The target is FliS from Syntrophobacterales, a flagellar secretion chaperone. The sequence used here, which may be one domain of the protein, is: MPNPVDTYRKTGVETADPLKLVIMCYDAVIDDLRKAKEYHQEKNLEATYDRVRHAQDVITELLVALDYEKGGDIAVNLGRLYNFVLRQLIVVNSRTDPQHYETLIKLLEELKGAWEQIATQQGASLGTQNGGTIVG

Its binding site is a largely helical surface, and the starting design against it is an 87-residue minibinder: SLTLAQQRALLRFFAGEFGLDPDRVIARYERLVRAGDPEAFFIVAAEALAVEAGRDPENAAEYTEEFRQIMSPSEFRRLQRALRRQQ

A model of the two together, with the target as the first chain:
Amino acid sequence: MPNPVDTYRKTGVETADPLKLVIMCYDAVIDDLRKAKEYHQEKNLEATYDRVRHAQDVITELLVALDYEKGGDIAVNLGRLYNFVLRQLIVVNSRTDPQHYETLIKLLEELKGAWEQIATQQGASLGTQNGGTIVG
Amino acid sequence: SLTLAQQRALLRFFAGEFGLDPDRVIARYERLVRAGDPEAFFIVAAEALAVEAGRDPENAAEYTEEFRQIMSPSEFRRLQRALRRQQ
């Protein structure tokens, strides 16, 4: 199994821990959505839109960072999932039910948990080429 | 192909959107996976979509299109087959 962080392209400056960077991006999006939900319930539409827009920007950076040559099917699947999240973020502002924010948060938490499990395995098993279950 | 984590995440999301109990939906999915059923995801997704179609057919159609965009054409044909079995 290829190294899961090979799913993402390296920019002009290499990061010291690309898996940690991906997890931090998920945390940022989840935080944005939690705050957007709160602002939405307070009827603070400008703050809601600002948080959703930032979440969209972060997801877009993850999408653009995908490396389809090295990441193969994993990168393709993640690209489809990120596009799905972006489509949901476009409509979340028009919903009157804040539960939609919560369902998006739960989806991202599940995906983040899969990355966290990989990070734990890599910290314990440096240099291991084959992992167990493939996660997104 | 969707991974098991991606399948769980999607089922949890759609259960919430359709007003189903996500824990019960996930429990059914996990029972089928433990039984070795390779169609577990498509069976459970089709069950959820069928419930939503009886309540809000336009929303069910919208999320069926989302499934089409998320998965490979061969995976979507498996979902379509599972949906026909709900009818």

Target residues L81, F84, L104, L107 and L111 give the site a hydrophobic core, bordered by polar and charged residues such as N77, R87, R95, H100 and E110. The binder meets it mainly through helix 1, while helix 4 reaches F84 and R87. All structures and binding changes here are computed, and none is measured. Each candidate is compared with the baseline, the best design so far, and mutations always refer to the binder.

The sequence containing L4R+Q6M+F13M+M71L is predicted to bind about as tightly as the starting design. Where Q6 rests against target L81, M6 also reaches N77, L78 and L111, and binder L2 gains a contact with target W115. M13 keeps the partners of F13, while positions 4 and 71 make little or no contact. Gains and losses may cancel, but the effects cannot be separated. The baseline stands.

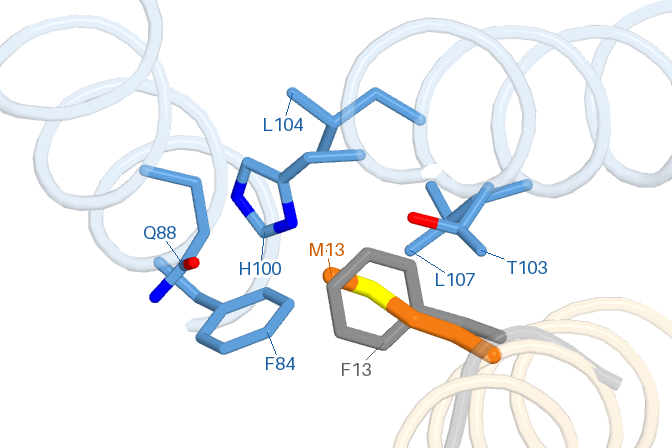
F13M is shown with the old side chain in gray, the new one in orange, and target residues F84, Q88, H100, T103, L104 and L107 in blue. The close-ups each come from a single predicted structure, whose polar contacts are dashed; the text counts only contacts that most of the models share.

With R8K+A9K, predicted binding deteriorates sharply, and the pair is discarded. In the baseline, R8 forms a salt bridge with target E110, and A9 lies against E110 and L111. The variant cannot be placed reliably, so its contacts are unknown. Lysine preserves the charge at position 8 but may be too long and polar for the space at position 9; either change could contribute.

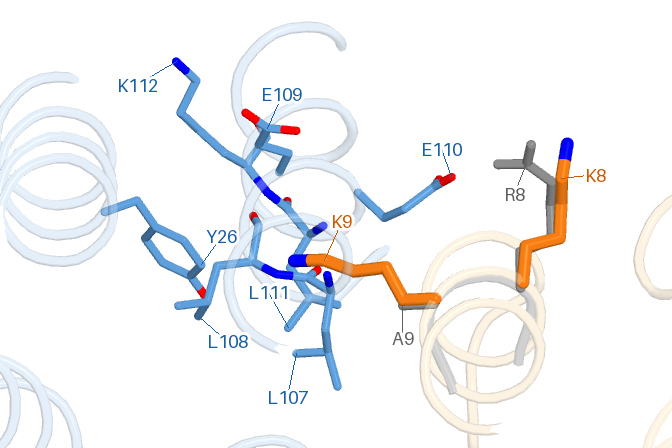
R8K+A9K is laid onto the earlier design's pose, near target residues including L107, E110 and L111.

The P22A variant is expected to bind more tightly and becomes the baseline. Neither residue at this helix 2 position makes a lasting contact with the target, so the contacts do not explain the gain. Replacing proline frees the backbone from its ring constraint, which might help indirectly.

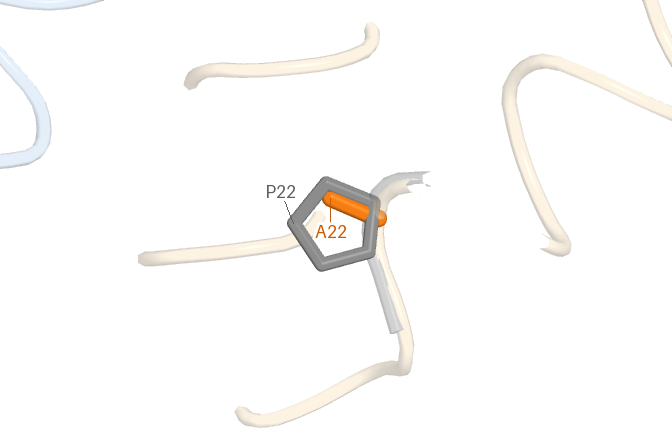
P22A is shown with no target residue close enough to be drawn.

The sequence containing S1W+R8K+Y63H+I70Y is predicted to bind far more loosely and is set aside. Beforehand, S1 and Y63 only graze target N77 and Q88, respectively, while R8 pairs with target E110 and I70 sits against target F84. No dependable arrangement emerges afterward. The larger rings at positions 1 and 70 may crowd the interface, but no single mutation can be blamed.

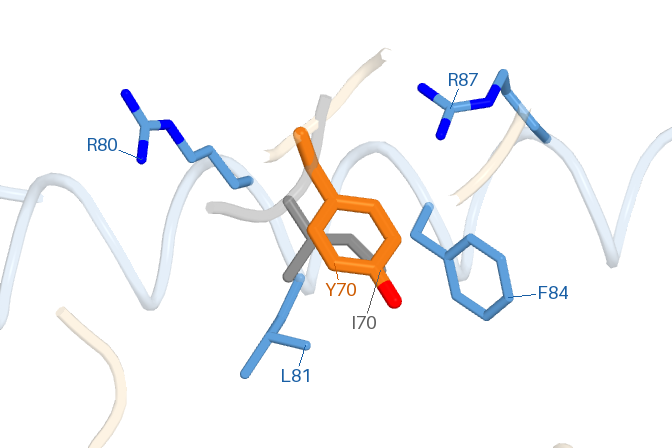
I70Y is shown with target R80, L81, F84 and R87.

With M71L+F76W, modelled binding improves, and both mutations are carried forward. Loop residue 71 brushes target R80 before and after, and residue 76 in helix 5 has no steady partner on the target. An effect on the binder's own packing is possible, but the contacts reveal neither the cause nor which mutation matters.

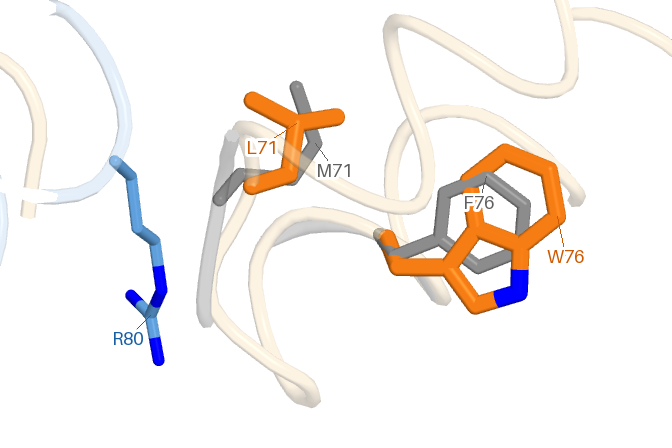
M71L+F76W is shown with target R80.

The S1K variant is predicted to bind less tightly than the baseline, so serine stays. The backbone of S1 hydrogen-bonds to target D73 and N77, whereas that of K1 keeps only the bond to N77. Lysine might seem a natural partner for an aspartate, yet no salt bridge appears. The longer side chain may instead shift the end of the chain.

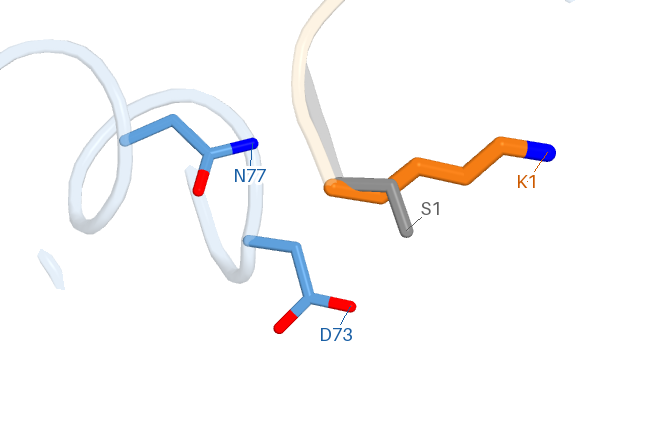
S1K is shown with target D73 and N77.

The sequence containing Q69K is computed to bind more tightly and becomes the baseline. In helix 4, Q69 lies against target R87 and hydrogen-bonds to it. K69 keeps the packing, loses the bond and brings a positive charge close to another. These changes would ordinarily be unfavorable, and they leave the improvement unexplained.

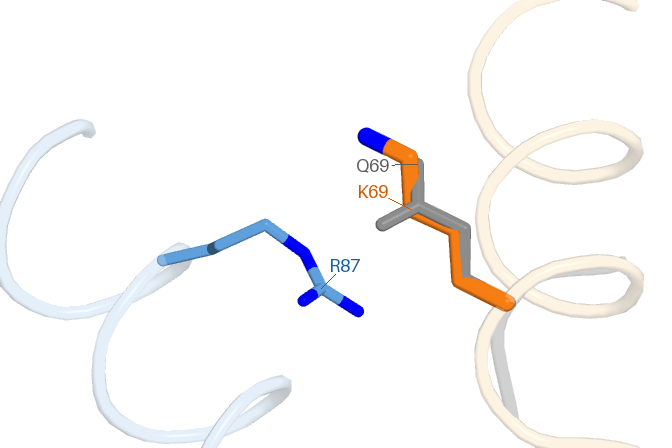
Q69K is shown with target R87.

With E17D, predicted binding falls far below the baseline, and glutamate is retained. From helix 1, E17 forms a salt bridge with target R95 and both hydrogen-bonds to and rests against H100 and T103. D17 keeps the salt bridge and the bond to H100 but loses the rest, although binder F13 gains contact with H100. Aspartate has the same charge and is one methylene shorter, which suggests that reach matters here.

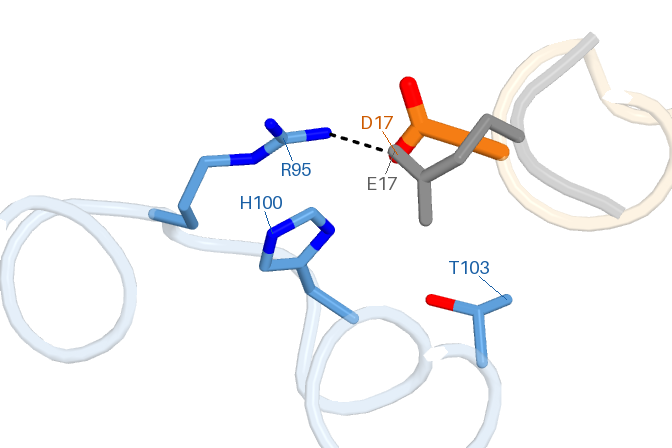
E17D is shown with target R95, H100 and T103.

The Y29W+E39D+F42Y+Q86S variant is predicted to bind more tightly, and all four mutations enter the baseline. They lie in helix 2, a loop, helix 3 and helix 5, respectively, and none engages the target consistently before or after. The benefit belongs to the group and may arise within the binder's fold, since the contacts offer no explanation.

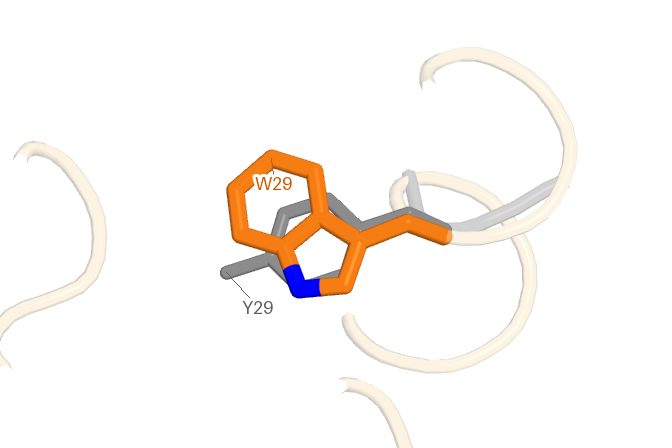
Y29W is shown with no target residue near enough to appear.

The sequence containing F13Y has about the same predicted affinity as the baseline, which is kept. F13 projects from helix 1 among target F84, Q88, H100, T103, L104 and L107. Y13 preserves the packing against F84, T103, L104 and L107, gives up H100, and meets Q88 through a hydrogen bond instead. The polar rim seems to accommodate the hydroxyl, but a new hydrogen bond need not bring a net gain.

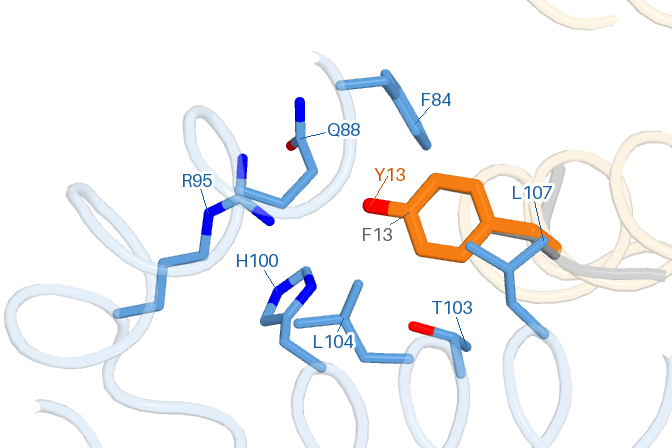
F13Y is shown among target residues including F84, Q88, H100 and L107.

With A9S+E17R, computed binding deteriorates greatly, and neither mutation is kept. In the baseline, A9 nestles against target L107, E110 and L111, while E17 holds R95, H100 and T103. The variant's placement is uncertain. Serine adds polarity beside leucines, and arginine reverses the charge facing R95, so both are plausible causes.

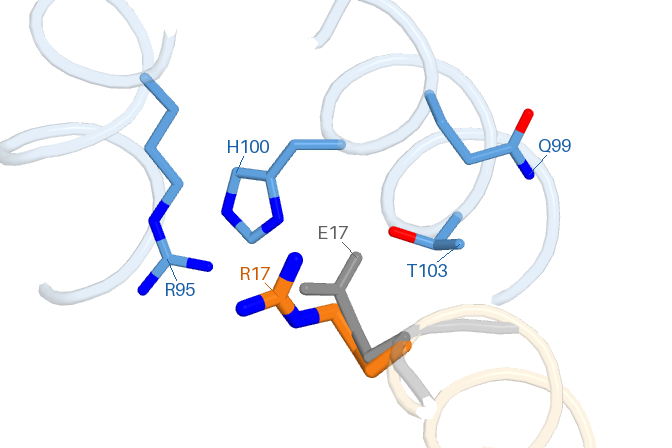
E17R is laid onto the earlier design's pose, with target R95, Q99, H100 and T103.

The A5L variant is expected to bind much less tightly and is dropped. A5, early in helix 1, makes only glancing contact with target L111, A114 and V135. Leucine packs against L111 and A114, so closer hydrophobic contact accompanies a poorer result. Its bulk may disturb the seating of the helix, though the contacts do not establish this.

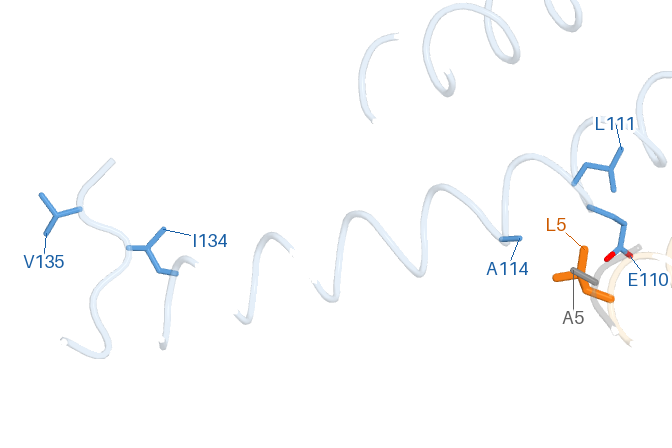
A5L is shown with target E110, L111, A114, I134 and V135.

The sequence containing K69R is predicted to bind with essentially unchanged tightness, and K69 remains. Both side chains lie against target R87 and place a like charge near it. Two long, basic residues thus appear interchangeable here, perhaps because both supply similar packing.

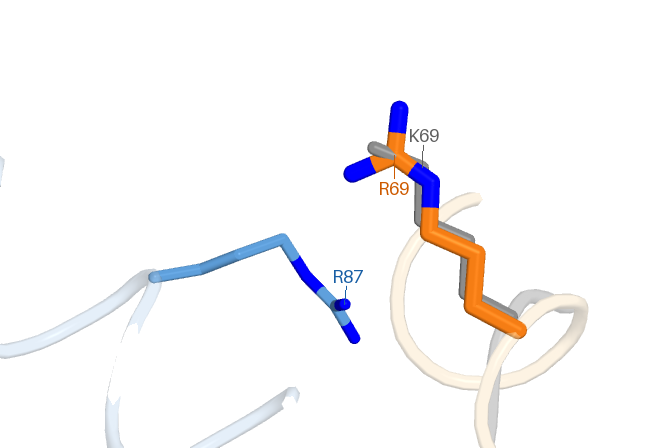
K69R is shown with target R87.

With A5S+I70G, modelled binding drops steeply, leaving the baseline in place. S5 only skims target E110 and A114, and G70 loses the contact with target F84, merely grazing R80. Elsewhere, binder L10 and E66 gain packing against target F84 and R87, respectively, while binder R12 loses its packing against E110. Glycine removes a hydrophobic side chain and may loosen helix 4, but its effect cannot be separated from that of serine.

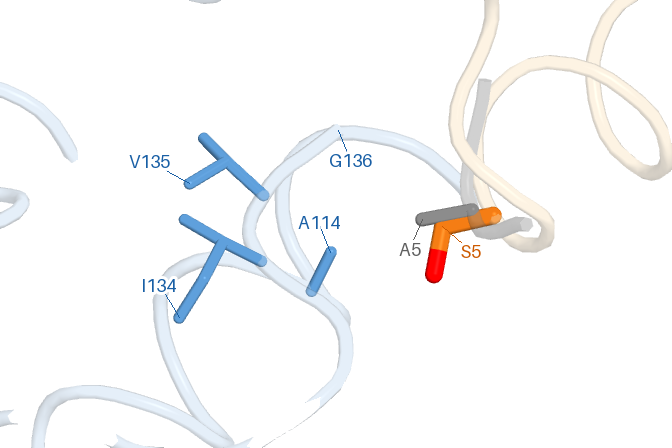
A5S is shown with target A114, I134, V135 and G136.

The F13L variant is predicted to bind far less tightly and is rejected. Phenylalanine spans the pocket lined by target F84, Q88, H100, T103, L104 and L107, whereas the leucine variant yields no trustworthy complex. Hydrophobicity alone appears insufficient. Tyrosine and, in a combined candidate, methionine are tolerated, so short, branched leucine may lack the necessary reach or shape.

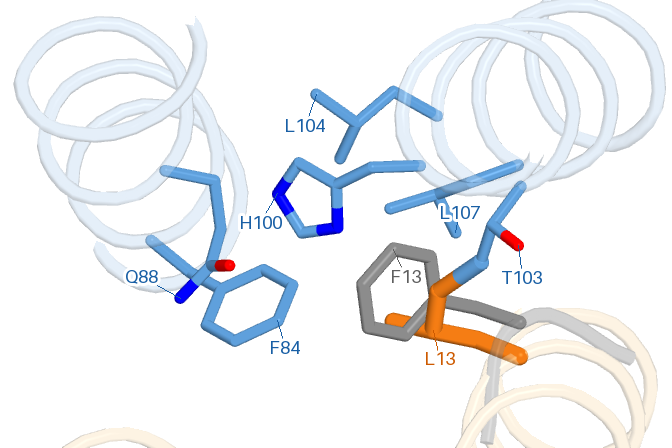
F13L is shown with target F84, Q88, H100, T103, L104 and L107.

The sequence containing I70M is computed to bind more loosely, so isoleucine stays. Methionine maintains the helix 4 contact with target F84 and adds one with R80. The added contact does not account for the decline; possibly the more flexible chain costs more to hold in place than compact isoleucine.

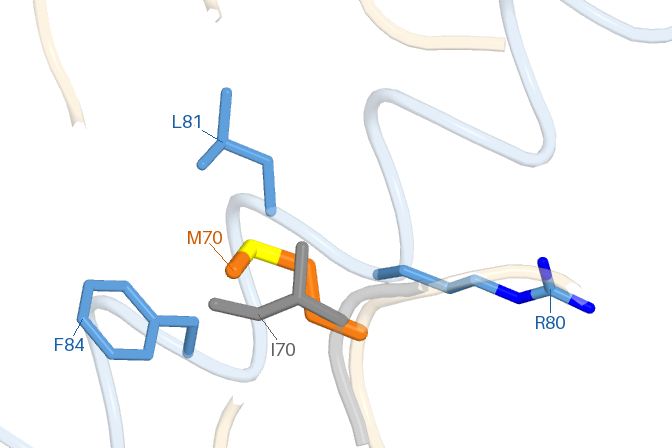
I70M is shown with target R80, L81 and F84.

With L2N, predicted binding deteriorates severely, and leucine is retained. L2, in the loop before helix 1, lightly touches target N77, and N2 has no persistent contact. So small a contact change hardly explains so large a loss, although a polar residue might alter how this loop settles.

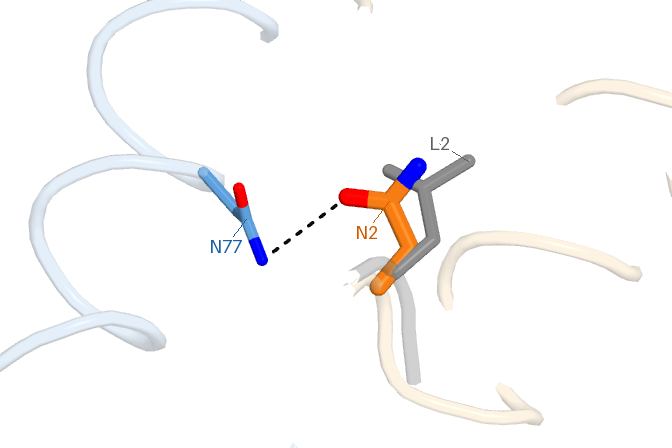
L2N is shown with target N77.

The best design overall carries P22A+Y29W+E39D+F42Y+Q69K+M71L+F76W+Q86S. It is predicted to bind far better than the starting design, and its interface is modelled with confidence. Its sequence is: SLTLAQQRALLRFFAGEFGLDADRVIARWERLVRAGDPDAFYIVAAEALAVEAGRDPENAAEYTEEFRKILSPSEWRRLQRALRRSQ

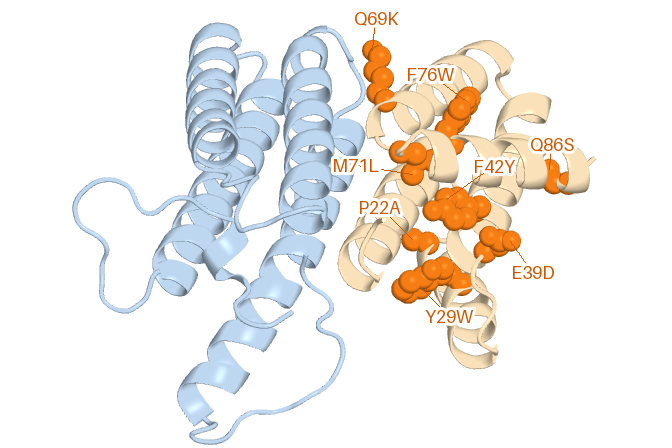
The final complex is shown with the target in pale blue, the binder in pale orange, and side chains that differ from the start as orange spheres.

The predictions favor a binder whose helix 1 covers the target's hydrophobic core and pairs with the charges around it. Binder position 13 suits phenylalanine or tyrosine, reaching target F84, L104 and L107, with binder Q6 and L10 covering target L81 and binder F14 meeting F84. Position 17 suits a full-length glutamate for target R95, H100 and T103. Binder R8 and R12 form salt bridges with target E110, and small alanines remain at positions 5 and 9, although the evidence at 8 and 9 comes only from combined mutations and 12 is never varied. On helix 4, the favored arrangement has I70 against target F84, with E66 and a long basic residue at 69 beside target R87.

The predictions argue against shortening E17, placing leucine at 5 or 13, substituting methionine at 70, or replacing the binder's S1 with lysine or L2 with asparagine. Apart from Q69K, the retained mutations make little or no contact with the target. The favored approach is therefore to preserve the close fit of the interface and explore the scaffold that supports it.